Variants of a nanobody against a bacterial dUTPase

The nanobody covered a surface made mostly of loops, with a short stretch of strand, at the N-terminal end of a bacterial deoxyuridine 5'-triphosphate nucleotidohydrolase (dUTPase). All structures and binding effects described here were computed, not measured.

Target sequence: MQRRLIQARIVNPLLGTDAIPLPDYATGGSAALDLRACLEAPVTLAPGERLPVPTGLALNMMDPGLVAIVASRSGLSLKHGIRVAQGIGVIDADYHGEIKVLLANDGGAPYAIQPGERIAQLLFQPVVQVGLHLVGAFDTATERGEGGFGSTGRH

Starting nanobody: ELQLVESGGGLVQAGGSLTVSCAASGFTFSKYWMGWSRQAPGKERELVAMISTRGNPAYADTVEGRFTISRDNAKNTLYLQMNSLKPEDTAMYYCVALRPGKVYINLLGAFYWGQGTQVTVSG

Backbone model:
């Protein structure tokens, strides 16, 4: 497996220093880069709060068939209830702005986010863009039909 | 004080192989992300390979599978092994070191640059 080069910009001079190193794969088998908080000083995230945390990094994937996904770190979620608020962050191939991680605190205590702390993971994935062919009915029935989420529940 | 000196360029027939090297001095080599950029006549500079401080390589799509970047931290030397060369690979090849602690506007500002070594691939 070979790693693809994509364009990246450092948009905060703190990124790439000893204190806040550039994202890299930790091992040959790592699925994701670690994203670190690109902060000058600690920032406290209170229970129930959400906060966009800067990473100092911007991307140009140069390929609309590639998406970058921001995912929670399992240890941080388990120990402190800190997660990516929207579930995952989806970074489109044409988004060239600073990546910010929207963190949420589902824990019971304030959490101090430290400069350089690994706050999320960044993985890259092939993605397919589609055109919608609008129809009045589908050509074939399935066992599932129009059912989802146990449709007798909350609706 | 920081110096990046490329060598090993030359004329090679299409399908051939060549290794270019970069001798680095004036900085702690092992602490820098290193790479190779190239500029073909009439074209913009293209980053073709990078290697992290951990030795994790990455490649541009245009060269994937044919080029191998490596570093020898004990010798302060960066390498690019180029196989299955094509006339489109003809370019000046530059050793680059990622500049720390700055906000970058463009590729030129992101790196310290060597003087380059010419690679010419004839058909």
């Amino acid at each position: 497996m070979q790693r693809r080069l994509i364009q990246a910009r450092i948009v905060n001079p703190l990124l790439g220093t000893d204190a806040i190193p550039l994202p890299d794969y930790a091992t040959g088998g790592s699925a994701a880069l670690d994203l670190r908080a690109c902060l000058e000083a600690p920032v406290t995230l209170a229970p129930g709060e959400r906060l966009p945390v800067p990473t100092g990094l911007a991307l140009n994937m140069m390929d609309p068939g590639l998406v970058a996904i921001v995912a929670s770190r399992s240890g941080l979620s388990l120990k402190h209830g800190i997660r990516v608020a929207q579930g995952i962050g989806v970074i489109d191939a044409d988004y060239h702005g600073e990546i910010k991680v929207l963190l949420a605190n589902d824990g019971g205590a304030p959490y101090a986010i430290q400069p350089g702390e690994r706050i999320a993971q960044l993985l890259f994935q092939p993605v397919v863009q589609v055109g919608l062919h609008l129809v009045g009915a589908f050509d074939t029935a399935t066992e599932r039909g129009e059912g989802g989420f146990g449709s007798t529940g909350r609706h | 004080e920081l110096q990046l000196v490329e060598s090993g360029g030359g004329l090679v027939q299409a399908g051939g192989s060549l290794t270019v090297s970069c001798a680095a001095s004036g900085f702690t080599f092992s602490k820098y992300w290193m790479g190779w950029s190239r500029q073909a006549p009439g074209k913009e500079r293209e980053l073709v390979a990078m290697i992290s401080t951990r030795g994790n390589p990455a490649y541009a799509d245009t060269v994937e599978g044919r080029f191998t970047i490596s570093r020898d931290n004990a010798k302060n030397t960066l390498y690019l092994q180029m196989n299955s060369l094509k006339p489109e690979d003809t370019a000046m090849y530059y050793c680059v070191a990622l500049r720390p602690g700055k906000v970058y506007i463009n590729l030129l500002g992101a790196f310290y640059w060597g003087q380059g070594t010419q690679v010419t691939v004839s058909g």

Numbering is sequential along each chain and follows no antibody scheme. At the start, binder Tyr59 paired its backbone with target Arg3 and Leu5, and binder Leu47, Met50 and Ala58 gathered around that leucine. Binder Asp61 formed a salt bridge with target Arg4. Binder Ser52 and Asn56 hydrogen-bonded to target Asp24, binder Trp33 lay against target Leu22 to Asp24, and CDR3 covered target Ile10 to Pro13. Each step was compared with the parent sequence, the best design up to that point.

1. K31R/R54G/V103I ranked far worse. In the parent, binder Val103 rested on target Val11, Asn12 and Pro13, whereas Lys31 and Arg54 only grazed the target. The variant could not be placed reliably, and no single change could be blamed.

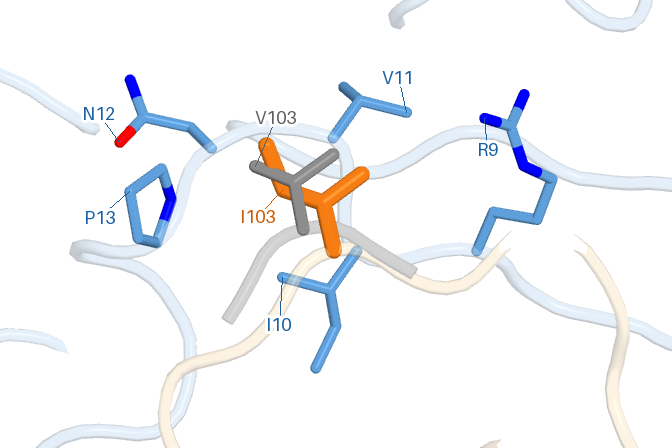
V103I beside target Val11, Asn12 and Pro13, with the old side chain gray, the new one orange and target residues blue. The close-ups each come from a single predicted structure, whose polar contacts are dashed; a bond that most other predictions lack is treated as absent in the text.

2. N56R/V103L was predicted to diminish binding sharply. Binder Asn56 had hydrogen-bonded to target Arg3, Asp24 and the Tyr25 backbone. A long, positive arginine may not fit this compact network, although no dependable complex emerged and binder Val103 changed too.

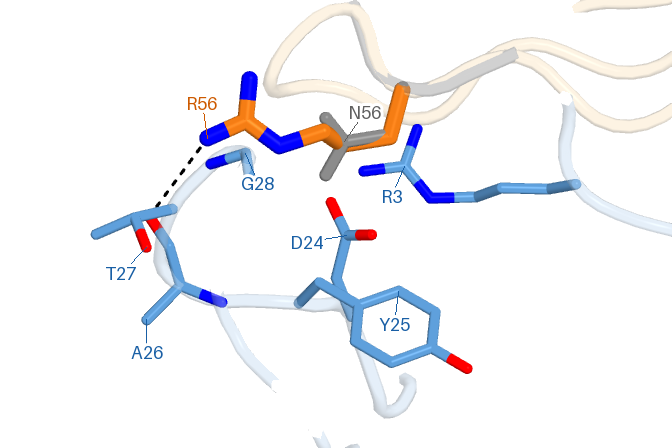
N56R near target Arg3, Asp24 and Tyr25.

3. Y59V/Y104E ranked better and became the parent sequence. Binder Val59 kept the packing against target Gln2 and the backbone bonds to Arg3 and Leu5, which require no aromatic ring. Binder Glu104 only brushed target Arg9 and Ile10, giving up the tyrosine's packing on Ile10. Target Gln2 gained a hydrogen bond to the backbone of binder Phe67 and lost contact with binder Glu64. Either change could have supplied the benefit.

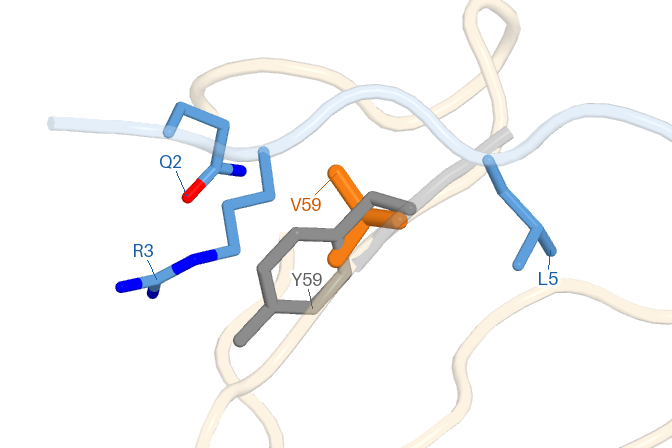
Y59V with target Gln2, Arg3 and Leu5.

4. Predicted affinity decreased with M50L/G101I. Binder Leu50 still met target Leu5, while Ile101 in CDR3 lost the glycine's faint contact with target Pro13, Leu15 and Gly16. A branched side chain may have restricted the loop, but its effect was not isolated.

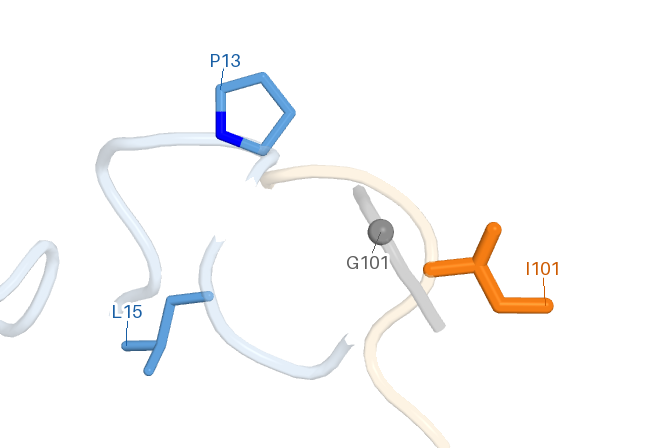
G101I near target Pro13 and Leu15.

5. V59I/L98F/V103I was predicted to be strongly deleterious. The changes enlarged binder side chains next to target Gln2, Leu22 and Val11 to Pro13, respectively. Crowding was plausible, but the modelled complex was too uncertain to show it.

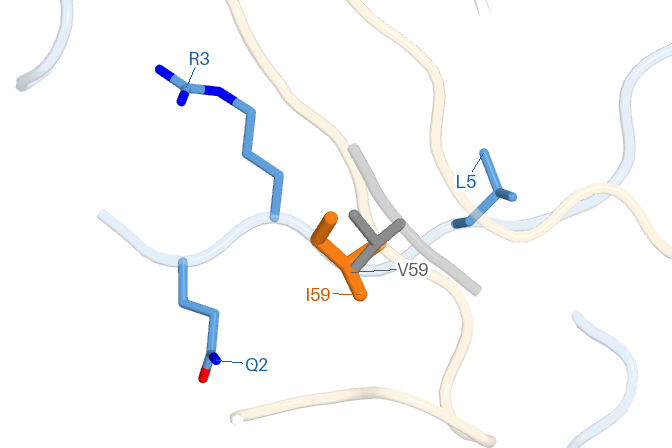
V59I beside target Gln2, Arg3 and Leu5.

6. A58Y/G101Y ranked much worse and gave no credible binding geometry. Binder Ala58 had tucked its methyl group against target Arg3 and Leu5, where a tyrosine ring probably lacked room. Replacing the flexible glycine in CDR3 may also have contributed.

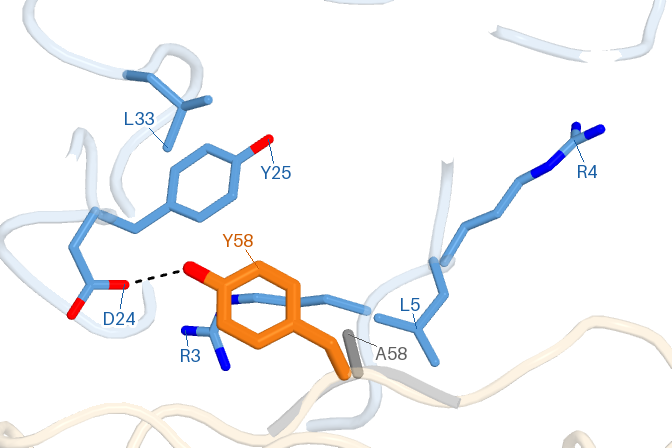
A58Y among target Arg3, Arg4, Leu5 and Tyr25.

7. I105R was predicted to diminish binding. Binder Ile105 had lightly touched target Arg9, whereas the arginine found no stable partner. Packing was also lost between binder Asp61 and target Arg4, and between binder Val103 and target Pro13, suggesting an indirect cost.

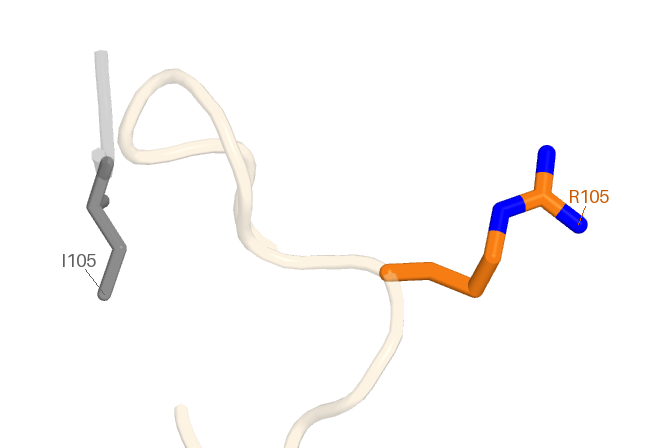
I105R, with the old binder superposed on the new pose and no target residue near enough to draw.

8. With M50F/P57Q/V59T, predicted affinity decreased steeply. All three binder positions lay in CDR2, facing target Gln2, Arg3 or Leu5. The backbone pairing there may have been disturbed, but without a reliable structure the cause remained open.

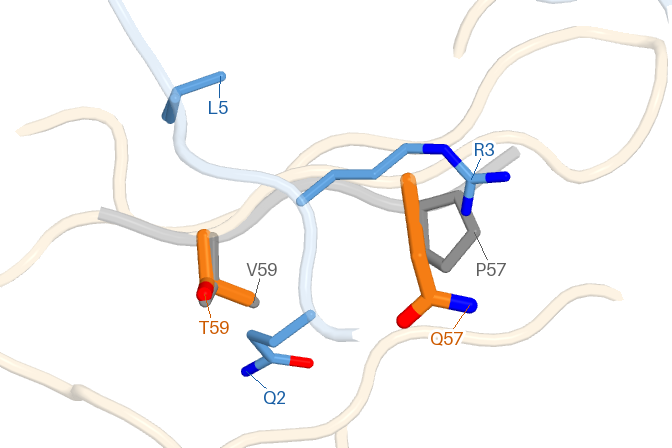
V59T and P57Q near target Gln2, Arg3 and Leu5, with the variant superposed on the earlier design's pose.

9. R54G/V59Q/E104K ranked far worse, and its placement was unresolved. In the parent, binder Arg54 lay against target Asp24 and Ala26 and hydrogen-bonded to the Ala26 backbone. Glycine removed that side chain, glutamine altered the paired CDR2 segment, and lysine put positive charge near target Arg9. Any of these could have mattered.

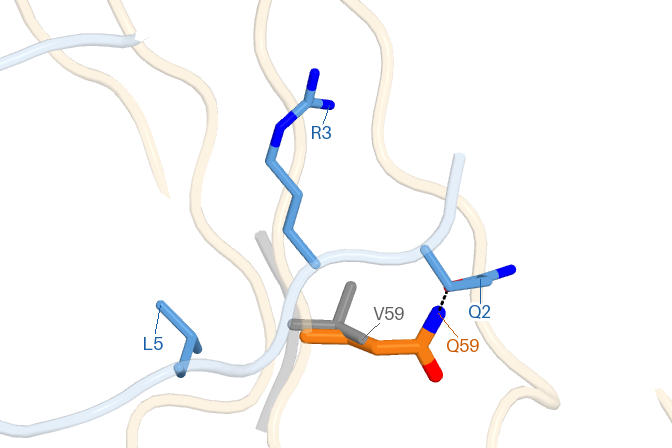
V59Q with target Gln2, Arg3 and Leu5.

10. A110L was predicted to boost binding and was carried forward. Neither residue at binder position 110 made lasting contact with the target, but binder Leu98 now packed against target Leu22. The larger side chain may have supported CDR3 from within the nanobody.

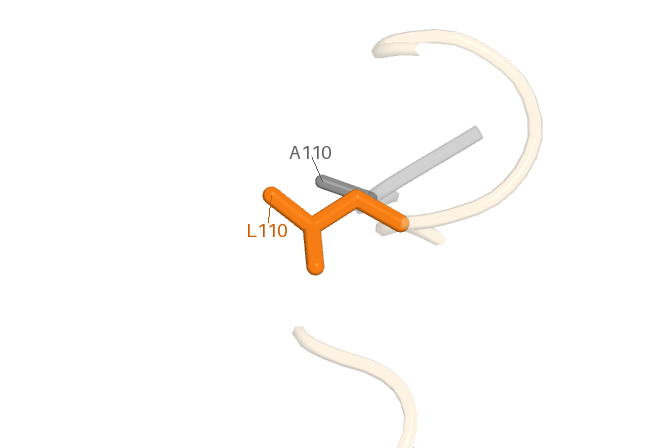
A110L, with no target residue close enough to draw.

11. Predicted affinity increased with Y32R/K102R/I105R, and all three changes were retained. Binder Arg32 made no steady contact, Arg102 skimmed target Ile10 and Pro13, and Arg105 sat near the like charge of target Arg9. Binder Trp33 lost its packing on target Pro23. These contacts did not explain the gain. Because I105R alone had been deleterious in step 7, its effect may have depended on context or been outweighed.

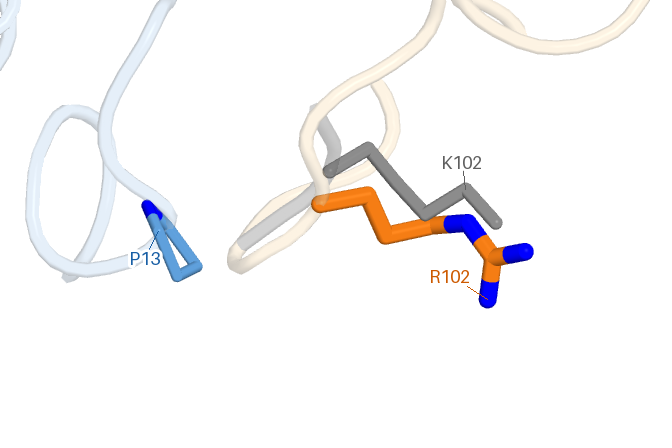
K102R beside target Pro13.

12. P57M/L98I/R102S ranked far worse. Binder Met57 gained a backbone hydrogen bond with target Arg3, Ile98 stayed on target Leu22, and Ser102 grazed target Ile10. However, binder Val59 lost its backbone bond to target Leu5, and binder Asp61 lost its salt bridge and packing with target Arg4. These losses apparently outweighed the new contacts.

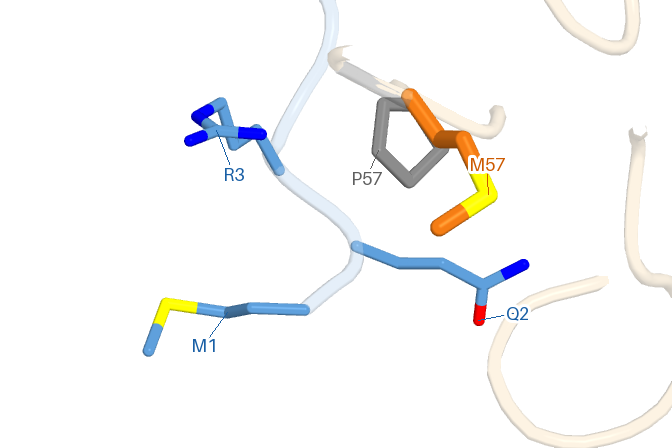
P57M near target Met1, Gln2 and Arg3.

13. A58E alone was predicted to be highly deleterious, leaving no trustworthy model of the complex. Although target Arg3 and Arg4 offered positive charge nearby, glutamate was probably too long and polar for the alanine's snug site against target Leu5.

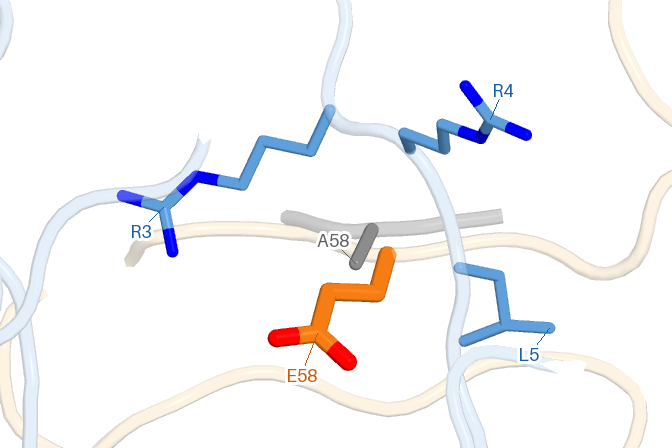
A58E with target Arg3, Arg4 and Leu5.

14. P57L greatly decreased predicted affinity. Binder Pro57 had scarcely touched the target, whereas leucine packed against target Gln2 and formed a backbone bond with Arg3. Elsewhere, binder Arg54 lost its packing on target Ala26 and approached the like-charged target Arg36. Proline's value may therefore have lain in shaping CDR2.

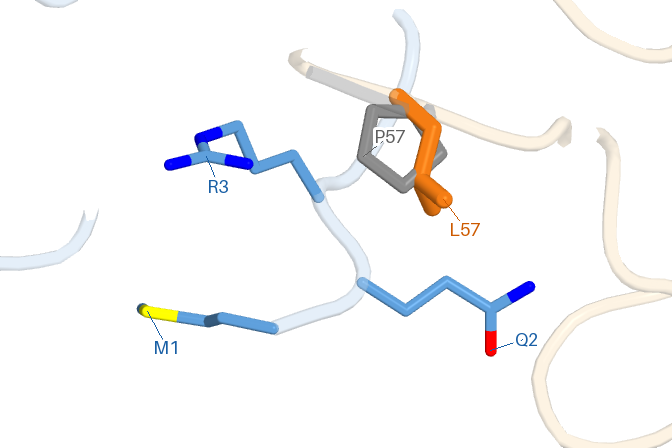
P57L beside target Met1, Gln2 and Arg3.

15. M50F was predicted to be neutral and was not kept. Binder Phe50 touched target Leu5 more lightly than methionine had, while binder Trp33 regained target Pro23. This tolerance suggested that the penalty in step 8 came mainly from the other changes, although the parent differed.

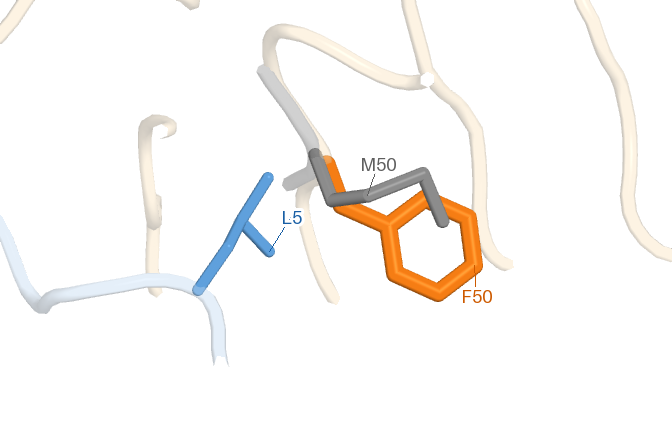
M50F next to target Leu5.

16. A58L ranked much worse. Binder Leu58 still contacted target Arg3 and Leu5, but binder Leu47 and Met50 both lost target Leu5, and binder Val59 lost its packing on target Gln2. The extra bulk seemed to displace its neighbours, and new contacts elsewhere, including those to target Ile10 and Thr17, did not compensate.

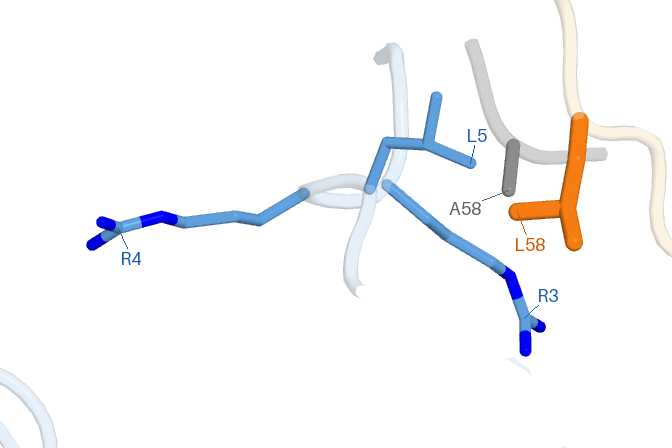
A58L among target Arg3, Arg4 and Leu5.

17. L98I/E104Y was predicted to diminish binding severely. Binder Ile98 lost target Leu22, the restored Tyr104 found no steady contact, and binder Asp61 no longer packed against target Arg4. Isoleucine had reached target Leu22 in step 12, so its shape alone was an incomplete explanation.

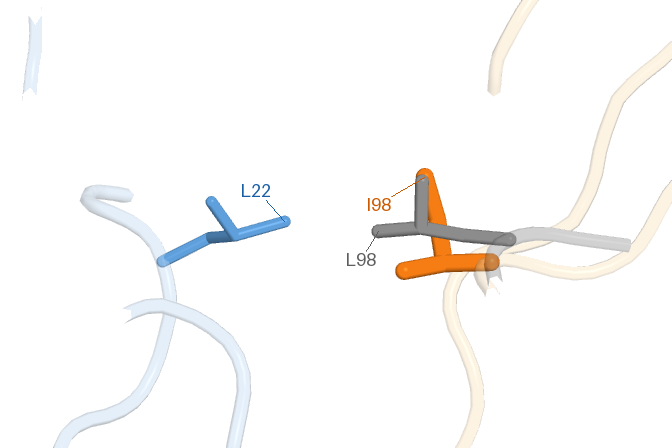
L98I near target Leu22.

18. R54Y/A58Y/G101Y ranked far worse, with no well-defined complex. It repeated the changes of step 6 and also replaced binder Arg54, which had rested on target Ala26. Crowding at binder position 58 was again a likely contributor.

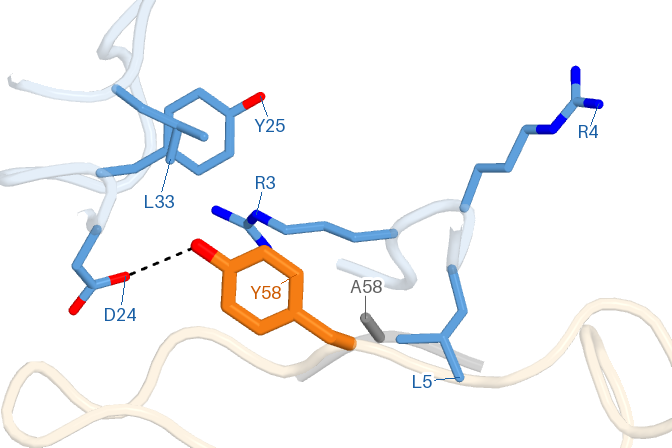
A58Y with target Arg3, Leu5, Asp24 and Tyr25.

The best design was that of step 11. It carried Y32R/Y59V/K102R/Y104E/I105R/A110L, ranked far better than the start and had a confidently predicted interface.

Final nanobody: ELQLVESGGGLVQAGGSLTVSCAASGFTFSKRWMGWSRQAPGKERELVAMISTRGNPAVADTVEGRFTISRDNAKNTLYLQMNSLKPEDTAMYYCVALRPGRVERNLLGLFYWGQGTQVTVSG

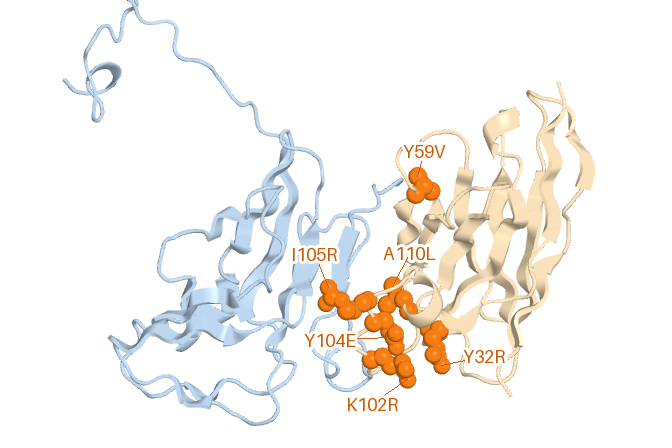
The final complex, with the target pale blue, the binder pale orange and side chains that differ from the start as orange spheres.

Against this target, the predictions favored an interface centred on CDR2. Binder position 59, where valine sufficed, paired its backbone with target Arg3 and Leu5. A small Ala58 and the hydrophobic Leu47 and Met50 of the binder surrounded target Leu5, and the binder's acidic Asp61 met target Arg4. The short polar binder residues Ser52 and Asn56 hydrogen-bonded to target Asp24, while binder Arg54 rested on target Ala26. Binder Trp33 and Leu98 provided hydrophobic cover for target Leu22, perhaps aided by leucine at binder position 110, and binder Val103 covered target Val11 to Pro13.

The predictions most clearly disfavored larger or charged residues at binder position 58 and replacement of binder Pro57, even when contacts were added. Changes at binder Arg54, Asn56, Leu98, Gly101 and Val103 also accompanied worse rankings, but were tested only in combination.